Minibinder design against TusC

A tyrosine, able both to pack and to hydrogen bond, sits beside leucines and alanines on a largely helical face of the sulfurtransferase complex subunit TusC from Pasteurellaceae. A 94-residue minibinder meets this face with its helices 2 and 4. All structures and binding outcomes here are computational estimates, and none has been measured.

Target sequence: MKLAFVFTQSPFACAASREGLDALLAATAFAEAEDIGVFFIEDGVLNLSSALQPHLLMQKDSSAAFKLLDLYDIEQRYAAEEAWHSFGMNSQNSLIQTQLLPFNELMQKLATAEKVLTF

Starting binder: DILAYARRELYKIADRLKFKNEEEREEIEDIIEAFVRLVEMYGLTEEEVEELIEELRKMLKPPPPDIDDFFEAMKKLVKIARKRFRERRRRRQQ

Computed backbone of the complex, before any changes:
């Protein structure tokens, strides 16, 4: 894993999630999808909720949703298990497939990345 | 401009799709806006956008496609656009 993108804020926390998605799109221009990992921790897990996804109005310049990770062939997607369960997330209310890991295991994966960007 | 052109043509294609509810419509709109974002980020030319949209029309030929057909076609389109961008970038570095 060369690039790790870490989302720590909810989709309602201003533009952080949009900025992270833009950075992911730009990264696909010069890195292979298998070299990119996406991590959802803390409130960032809420970005995966189909029930809480911001409508177009929250993304005033463009609508970008985390469903787009499938469009870009980014399959390395991880969410902190503890936060996932604390927010009542499940497979039926998640926008995309993610692998649930205990937070400590998630941090161990992040430690292998050459570069980490946090949003 | 190029972004407005791309958006307009993609929404015309989407109007012919078979979709069942507002949730599917919102998903289609998200996919369209994501592709328009890609056009901007890759700096695609008007000619490149026209070629990509024509490829999309070929992939979505009759019978009327559904949202799954549209999504799969758009995934292929993104791969084509990314390959062209990388080829241009490599040539400029030589």
């Amino acid at each position: 894993m060369k690039l790790a993108f870490v989302f720590t804020q909810s989709p309602f926390a201003c533009a952080a999630s949009r900025e992270g998605l833009d950075a992911l799109l730009a990264a696909t221009a010069f890195a292979e999808a298998e070299d990119i990992g996406v991590f959802f921790i803390e409130d960032g897990v809420l970005n995966l909720s189909s029930a809480l996804q911001p409508h177009l109005l929250m993304q005033k310049d463009s609508s970008a949703a985390f469903k787009l990770l499938d469009l870009y062939d980014i399959e390395q997607r991880y969410a902190a298990e503890e936060a996932w369960h604390s927010f009542g997330m499940n497979s039926q209310n998640s926008l995309i497939q993610t692998q649930l890991l205990p937070f400590n295991e998630l941090m161990q994966k992040l430690a292998t990345a050459e570069k980490v960007l946090t949003f | 401009d190029i972004l407005a052109y791309a958006r307009r043509e993609l929404y015309k294609i989407a109007d012919r799709l078979k979709f069942k509810n507002e949730e599917e419509r919102e998903e289609i709109e998200d996919i369209i806006e994501a592709f328009v974002r890609l056009v901007e980020m890759y700096g695609l030319t008007e000619e490149e956008v026209e070629e990509l949209i024509e490829e999309l029309r070929k992939m979505l030929k009759p019978p009327p496609p559904d949202i799954d057909d549209f999504f799969e076609a758009m995934k292929k389109l993104v791969k084509i656009a990314r390959k062209r961008f990388r080829e241009r970038r490599r040539r400029r570095q030589q």

Substitutions are always in the binder. Each variant is built on and compared with the running best, initially the starting design.

1. L38D replaces a helix 2 leucine that has no steady target contact. Assuming the binder acquires it, the complex is predicted to be far less stable. No reliable binding mode emerges. In this design, the new charge may lack a partner to repay its loss of water. Leu38 stays.

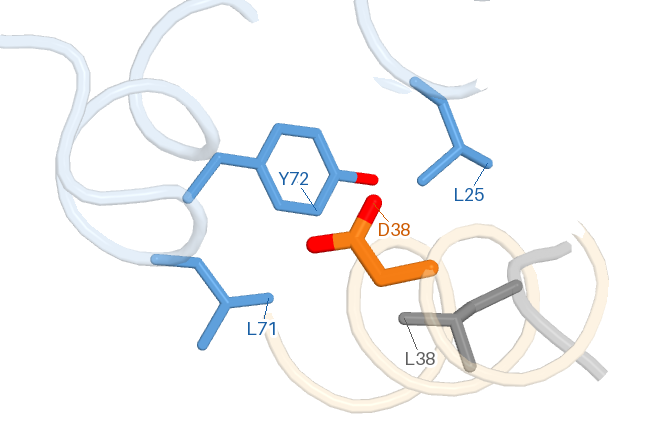
L38D overlaid on the earlier pose near target Leu25, Leu71 and Tyr72, with the old side chain gray, the new one orange and target residues blue. Throughout, dashed lines are the polar contacts of just the one model drawn; a bond that most other predictions lack is treated as absent in the text.

2. Y42M removes a helix 2 tyrosine that hydrogen bonds to target Thr28 and rests on Ala29. After this substitution, the binder shows parity in predicted affinity with the running best. Methionine keeps the Ala29 contact without the hydrogen bond, suggesting that packing suffices here. It is not carried forward.

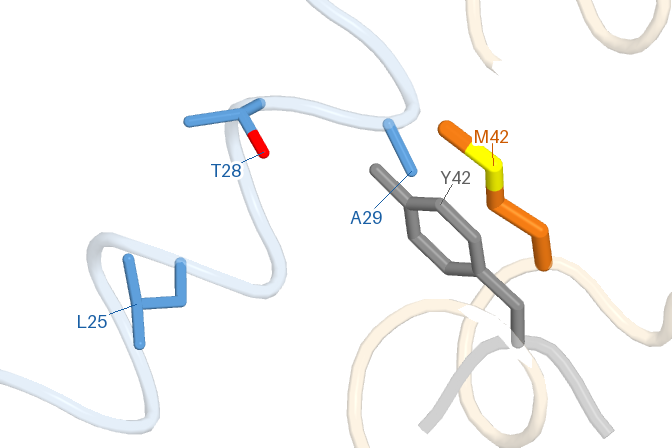
Y42M with target Leu25, Thr28 and Ala29.

3. R86Q alters a helix 4 arginine that forms a salt bridge with target Glu32 and hydrogen bonds to the backbone of Thr28 and Ala31. Introduced into the binder, it leaves modelled affinity essentially conserved. Glutamine only grazes the target, so these polar bonds may gain little over contact with water. Arg86 stays.

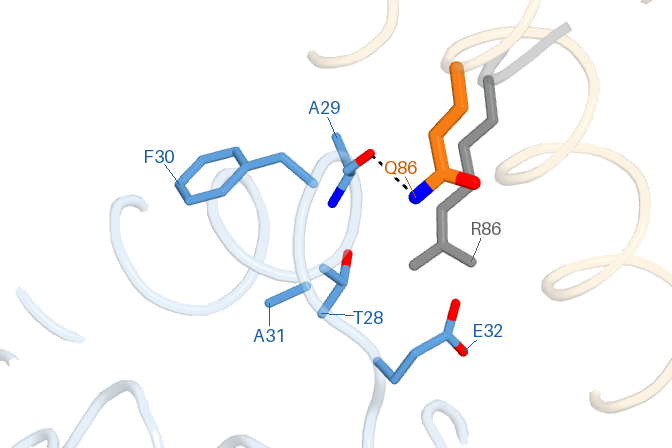
R86Q with target Thr28, Ala29, Ala31 and Glu32.

4. R82Y replaces a helix 4 arginine that lightly brushes target Thr28, Tyr72 and Asp73. If it is introduced, binding is expected to weaken. The variant cannot be placed with confidence, perhaps because a broad, rigid ring fits poorly where a flexible chain could bend away. It is dropped.

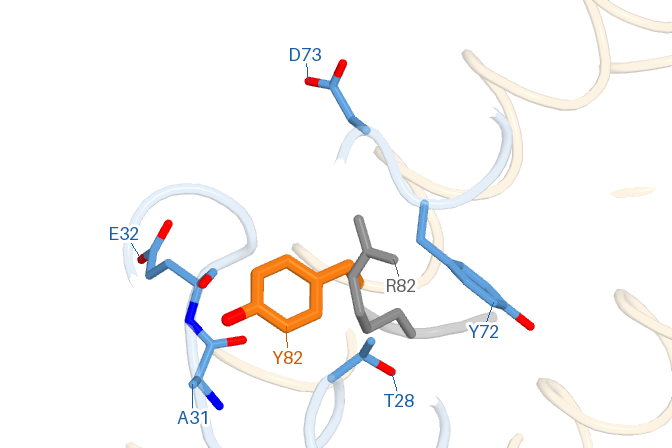
R82Y with target Thr28, Tyr72 and Asp73.

5. Y42F removes only the hydroxyl from the tyrosine touching target Thr28 and Ala29. With it, the modelled complex is about as stable as before. The ring still lies on Ala29, which again suggests that the Thr28 hydrogen bond is dispensable. Tyr42 stays.

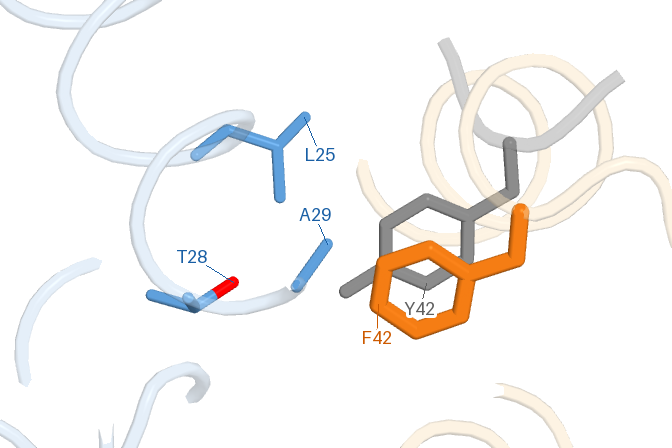
Y42F with target Leu25, Thr28 and Ala29.

6. I31Y, R37K and R89L arrive together. On helix 2, Ile31 grazes target Leu68, while Arg37 pairs with target Asp22 and touches Leu25, close to the like-charged Arg18. On helix 4, Arg89 contacts target Phe30 and the Ala29 backbone. The variant shows a gain in predicted affinity and becomes the running best.

The pose shifts. Tyr31 lies against target Lys67 and Leu71 and hydrogen bonds to Asp70. Lys37 keeps the arginine's contacts and adds target Ala65, while Leu89 has no steady partner. Binder Glu29 and Asp30 now pair with target Lys60. The larger surface of Tyr31 may help, but no substitution can be credited alone.

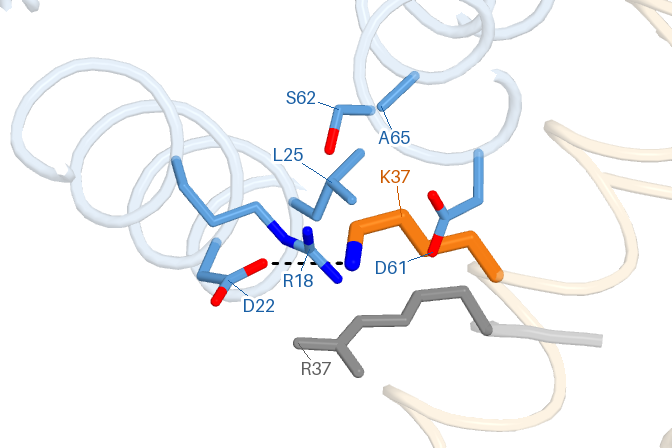
R37K with target Arg18, Asp22, Leu25 and Ala65.

7. A34I enlarges a helix 2 alanine that sits against target Ala64 and Leu68. Assuming the binder acquires it, the complex is computed to be less stable. Isoleucine reaches target Ala65, Lys67, Leu68 and Leu71, but the salt bridges to Lys60 and the hydrogen bond to Asp70 disappear. Its bulk probably unseats the helix, and Ala34 stays.

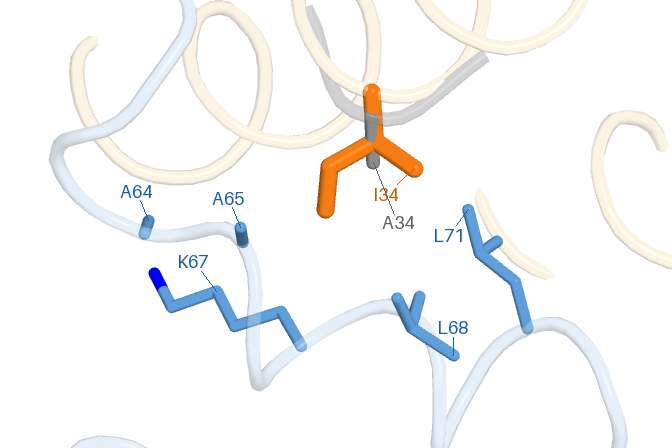
A34I with target Ala65, Lys67, Leu68 and Leu71.

8. E27M replaces a helix 2 glutamate that now only skims target Lys67. Predicted affinity is compromised. Methionine scarcely reaches Lys67 either, so the local contacts do not explain the loss, although removing a negative charge near the lysine could contribute. Glu27 stays.

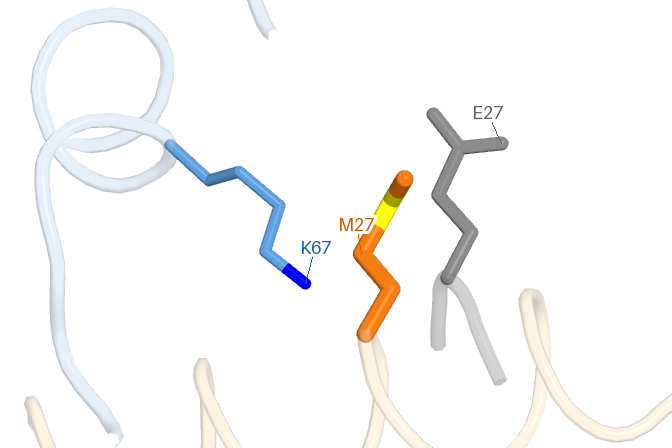
E27M with target Lys67.

9. K37A truncates the lysine that pairs with target Asp22 and touches Leu25 and Ala65. If it is introduced, binding is expected to stay about the same. Alanine keeps only a faint contact with Ala65. Relief of repulsion from target Arg18 may offset the lost salt bridge. Lys37 stays.

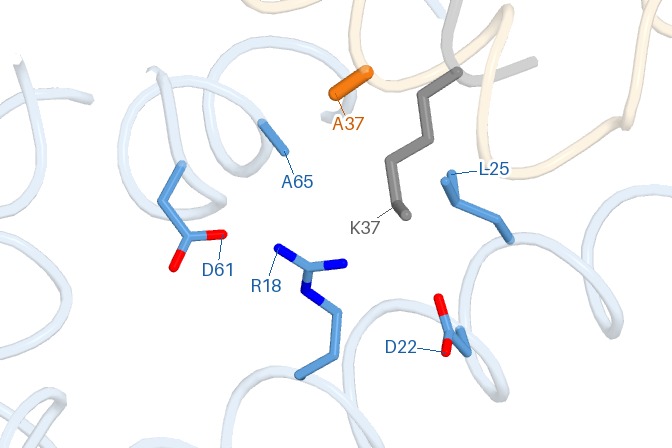
K37A with target Arg18, Asp22, Leu25 and Ala65.

10. D30L replaces a helix 2 aspartate that pairs with target Lys60 and touches Lys67. The variant shows a gain in predicted affinity and becomes the running best. Leucine settles on target Ala65 and Leu68, and covering this nonpolar patch plausibly outweighs the lost Lys60 salt bridges. Binder Glu23 and Glu27 now engage target Lys67, and binder Leu38 reaches target Tyr72, while Tyr31 loses its hold on target Lys67 and Asp70.

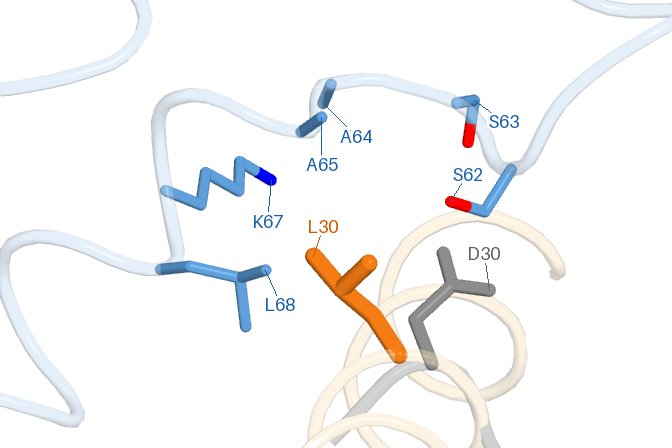
D30L with target Ala65, Lys67 and Leu68, the old binder overlaid on the new pose.

11. R16K, Y31I and R92G are combined. Tyr31 rests on target Leu71, whereas neither arginine has a steady target contact. Together, they sharply compromise modelled affinity. Ile31 only brushes target Leu68 and Leu71, the other new residues stay clear of the target, and the Glu23 salt bridge is lost. Lost ring packing is a plausible cause, but glycine could also loosen helix 4. All are dropped.

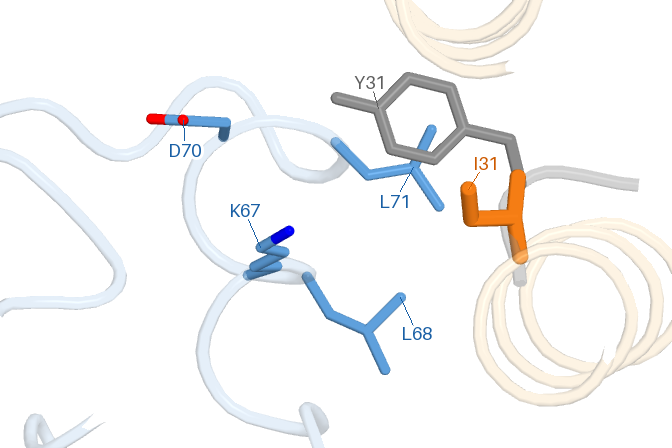
Y31I with target Lys67, Leu68, Asp70 and Leu71.

12. A34W replaces the alanine facing target Leu68. With it, the complex is predicted to be far less stable. Tryptophan reaches target Leu21, Leu25 and Leu68, but binder Leu30 leaves Leu68 and the Glu23 salt bridge breaks. As with isoleucine, extra bulk seems to disrupt the neighbouring contacts. Ala34 stays.

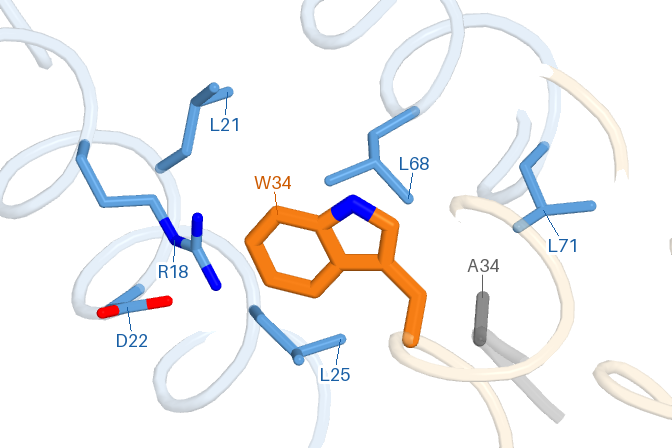
A34W with target Leu21, Leu25 and Leu68.

13. L30A shortens the leucine lying on target Ala65 and Leu68. If it is introduced, binding is expected to weaken greatly. Alanine hardly reaches Leu68 and no other contacts change, suggesting that leucine contributes by filling the patch, beyond merely removing the earlier charge. Leu30 stays.

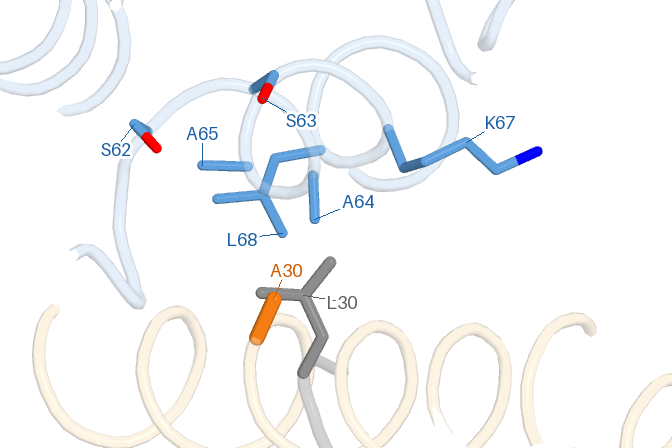
L30A with target Ala65 and Leu68.

14. E23K, L30I and R86K alter the helix 2 glutamate paired with target Lys67, the leucine on target Ala65 and Leu68, and the arginine bonded to target Glu32 and nearby backbone. The variant shows a large loss in predicted affinity and has no dependable pose. Lys23 may repel target Lys67, and isoleucine's earlier branching may spoil the fit, but the effects cannot be separated. All are dropped.

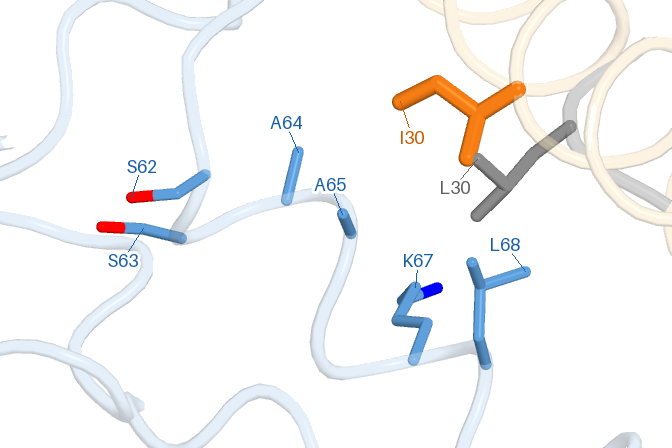
L30I with target Ala65, Lys67 and Leu68.

15. R16K in helix 1, K18R in a loop and I28A in helix 2 replace residues with no steady target contact. Modelled affinity is roughly conserved. The replacements also stay off the target, which probably explains the tolerance. The Glu23 salt bridge disappears while Tyr31 gains target Leu68, so that bridge seems not to be essential. None is kept.

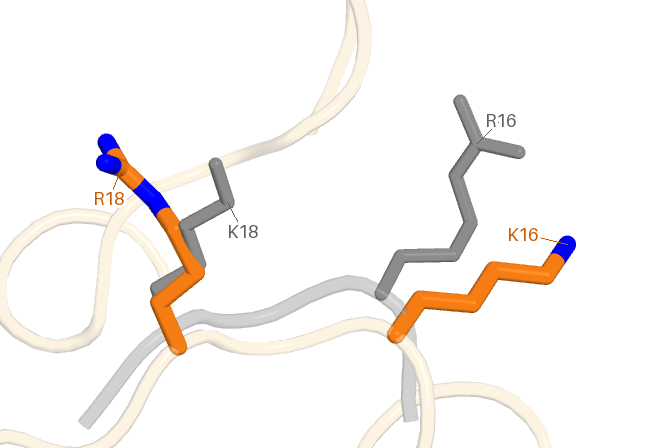
R16K and K18R, with no target residue close enough to be drawn.

16. L38D replaces the leucine that now rests against target Tyr72. Assuming the binder acquires it, the complex is predicted to be far more stable, and this variant becomes the running best. Aspartate keeps the packing and adds a hydrogen bond to Tyr72, while binder Tyr31 gains target Leu68. The same substitution was heavily penalized in variant 1. The intervening substitutions have probably positioned the helix so that the carboxylate has a partner.

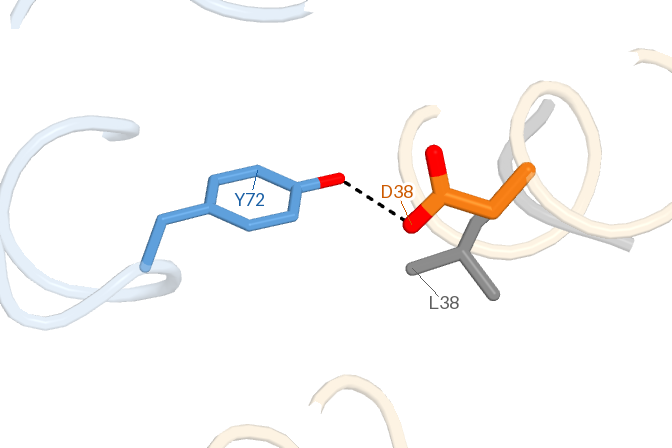
L38D with target Tyr72.

17. R82I replaces the arginine now lying on target Ala29. If it is introduced, binding is expected to stay about the same. Isoleucine touches target Thr28 instead, apparently trading one modest contact for another. Arg82 stays.

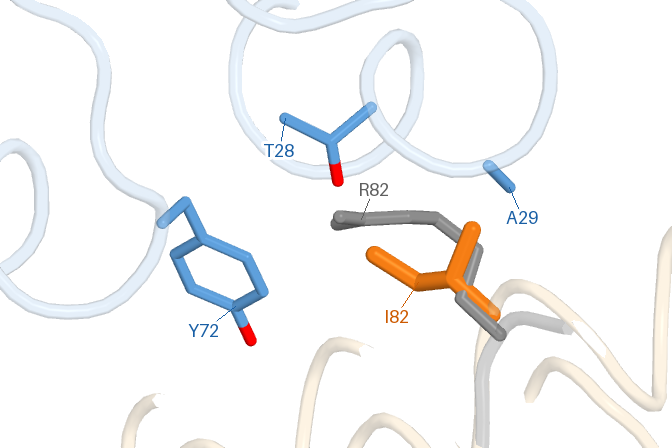
R82I with target Thr28, Ala29 and Tyr72.

The overall best is variant 16, carrying D30L, I31Y, R37K, L38D and R89L. Its interface is modelled with confidence, and its predicted binding is far better than that of the starting design.

Final binder: DILAYARRELYKIADRLKFKNEEEREEIELYIEAFVKDVEMYGLTEEEVEELIEELRKMLKPPPPDIDDFFEAMKKLVKIARKRFRERLRRRQQ

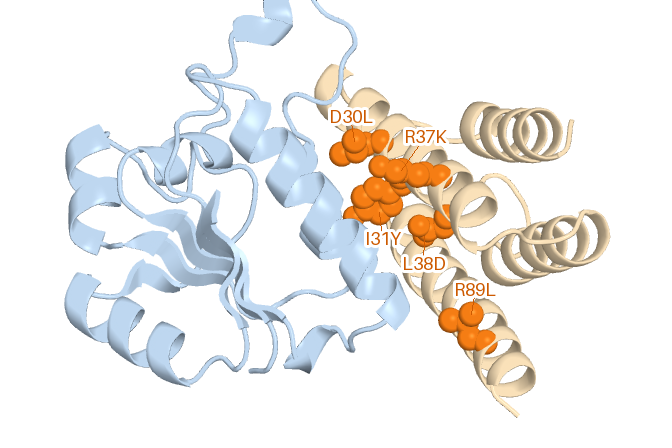
The final complex, with the target pale blue, the binder pale orange and side chains that differ from the start as orange spheres.

The predictions favor a close fit of helix 2 against target Ala65, Leu68, Leu71 and Tyr72. Binder position 30 wants leucine to cover the nonpolar patch, and position 34 wants a small residue such as alanine. Position 38 benefits from aspartate hydrogen bonding to target Tyr72, but apparently only when the helix is suitably placed. Tyrosine at 31 and glutamate at 23 are worth retaining, though neither was tested alone, as is glutamate at 27 beside target Lys67.

Helix 4 adds packing from Val78 on target Leu71 and Tyr72, and from Phe85 on target Ala29 and Phe30, although neither position was varied. The polar bonds from binder positions 37, 42 and 86 each look dispensable in the designs where they were tested. The predictions argue against bulk at 34, alanine or aspartate at 30, methionine at 27 and, at least in the starting pose, tyrosine at 82.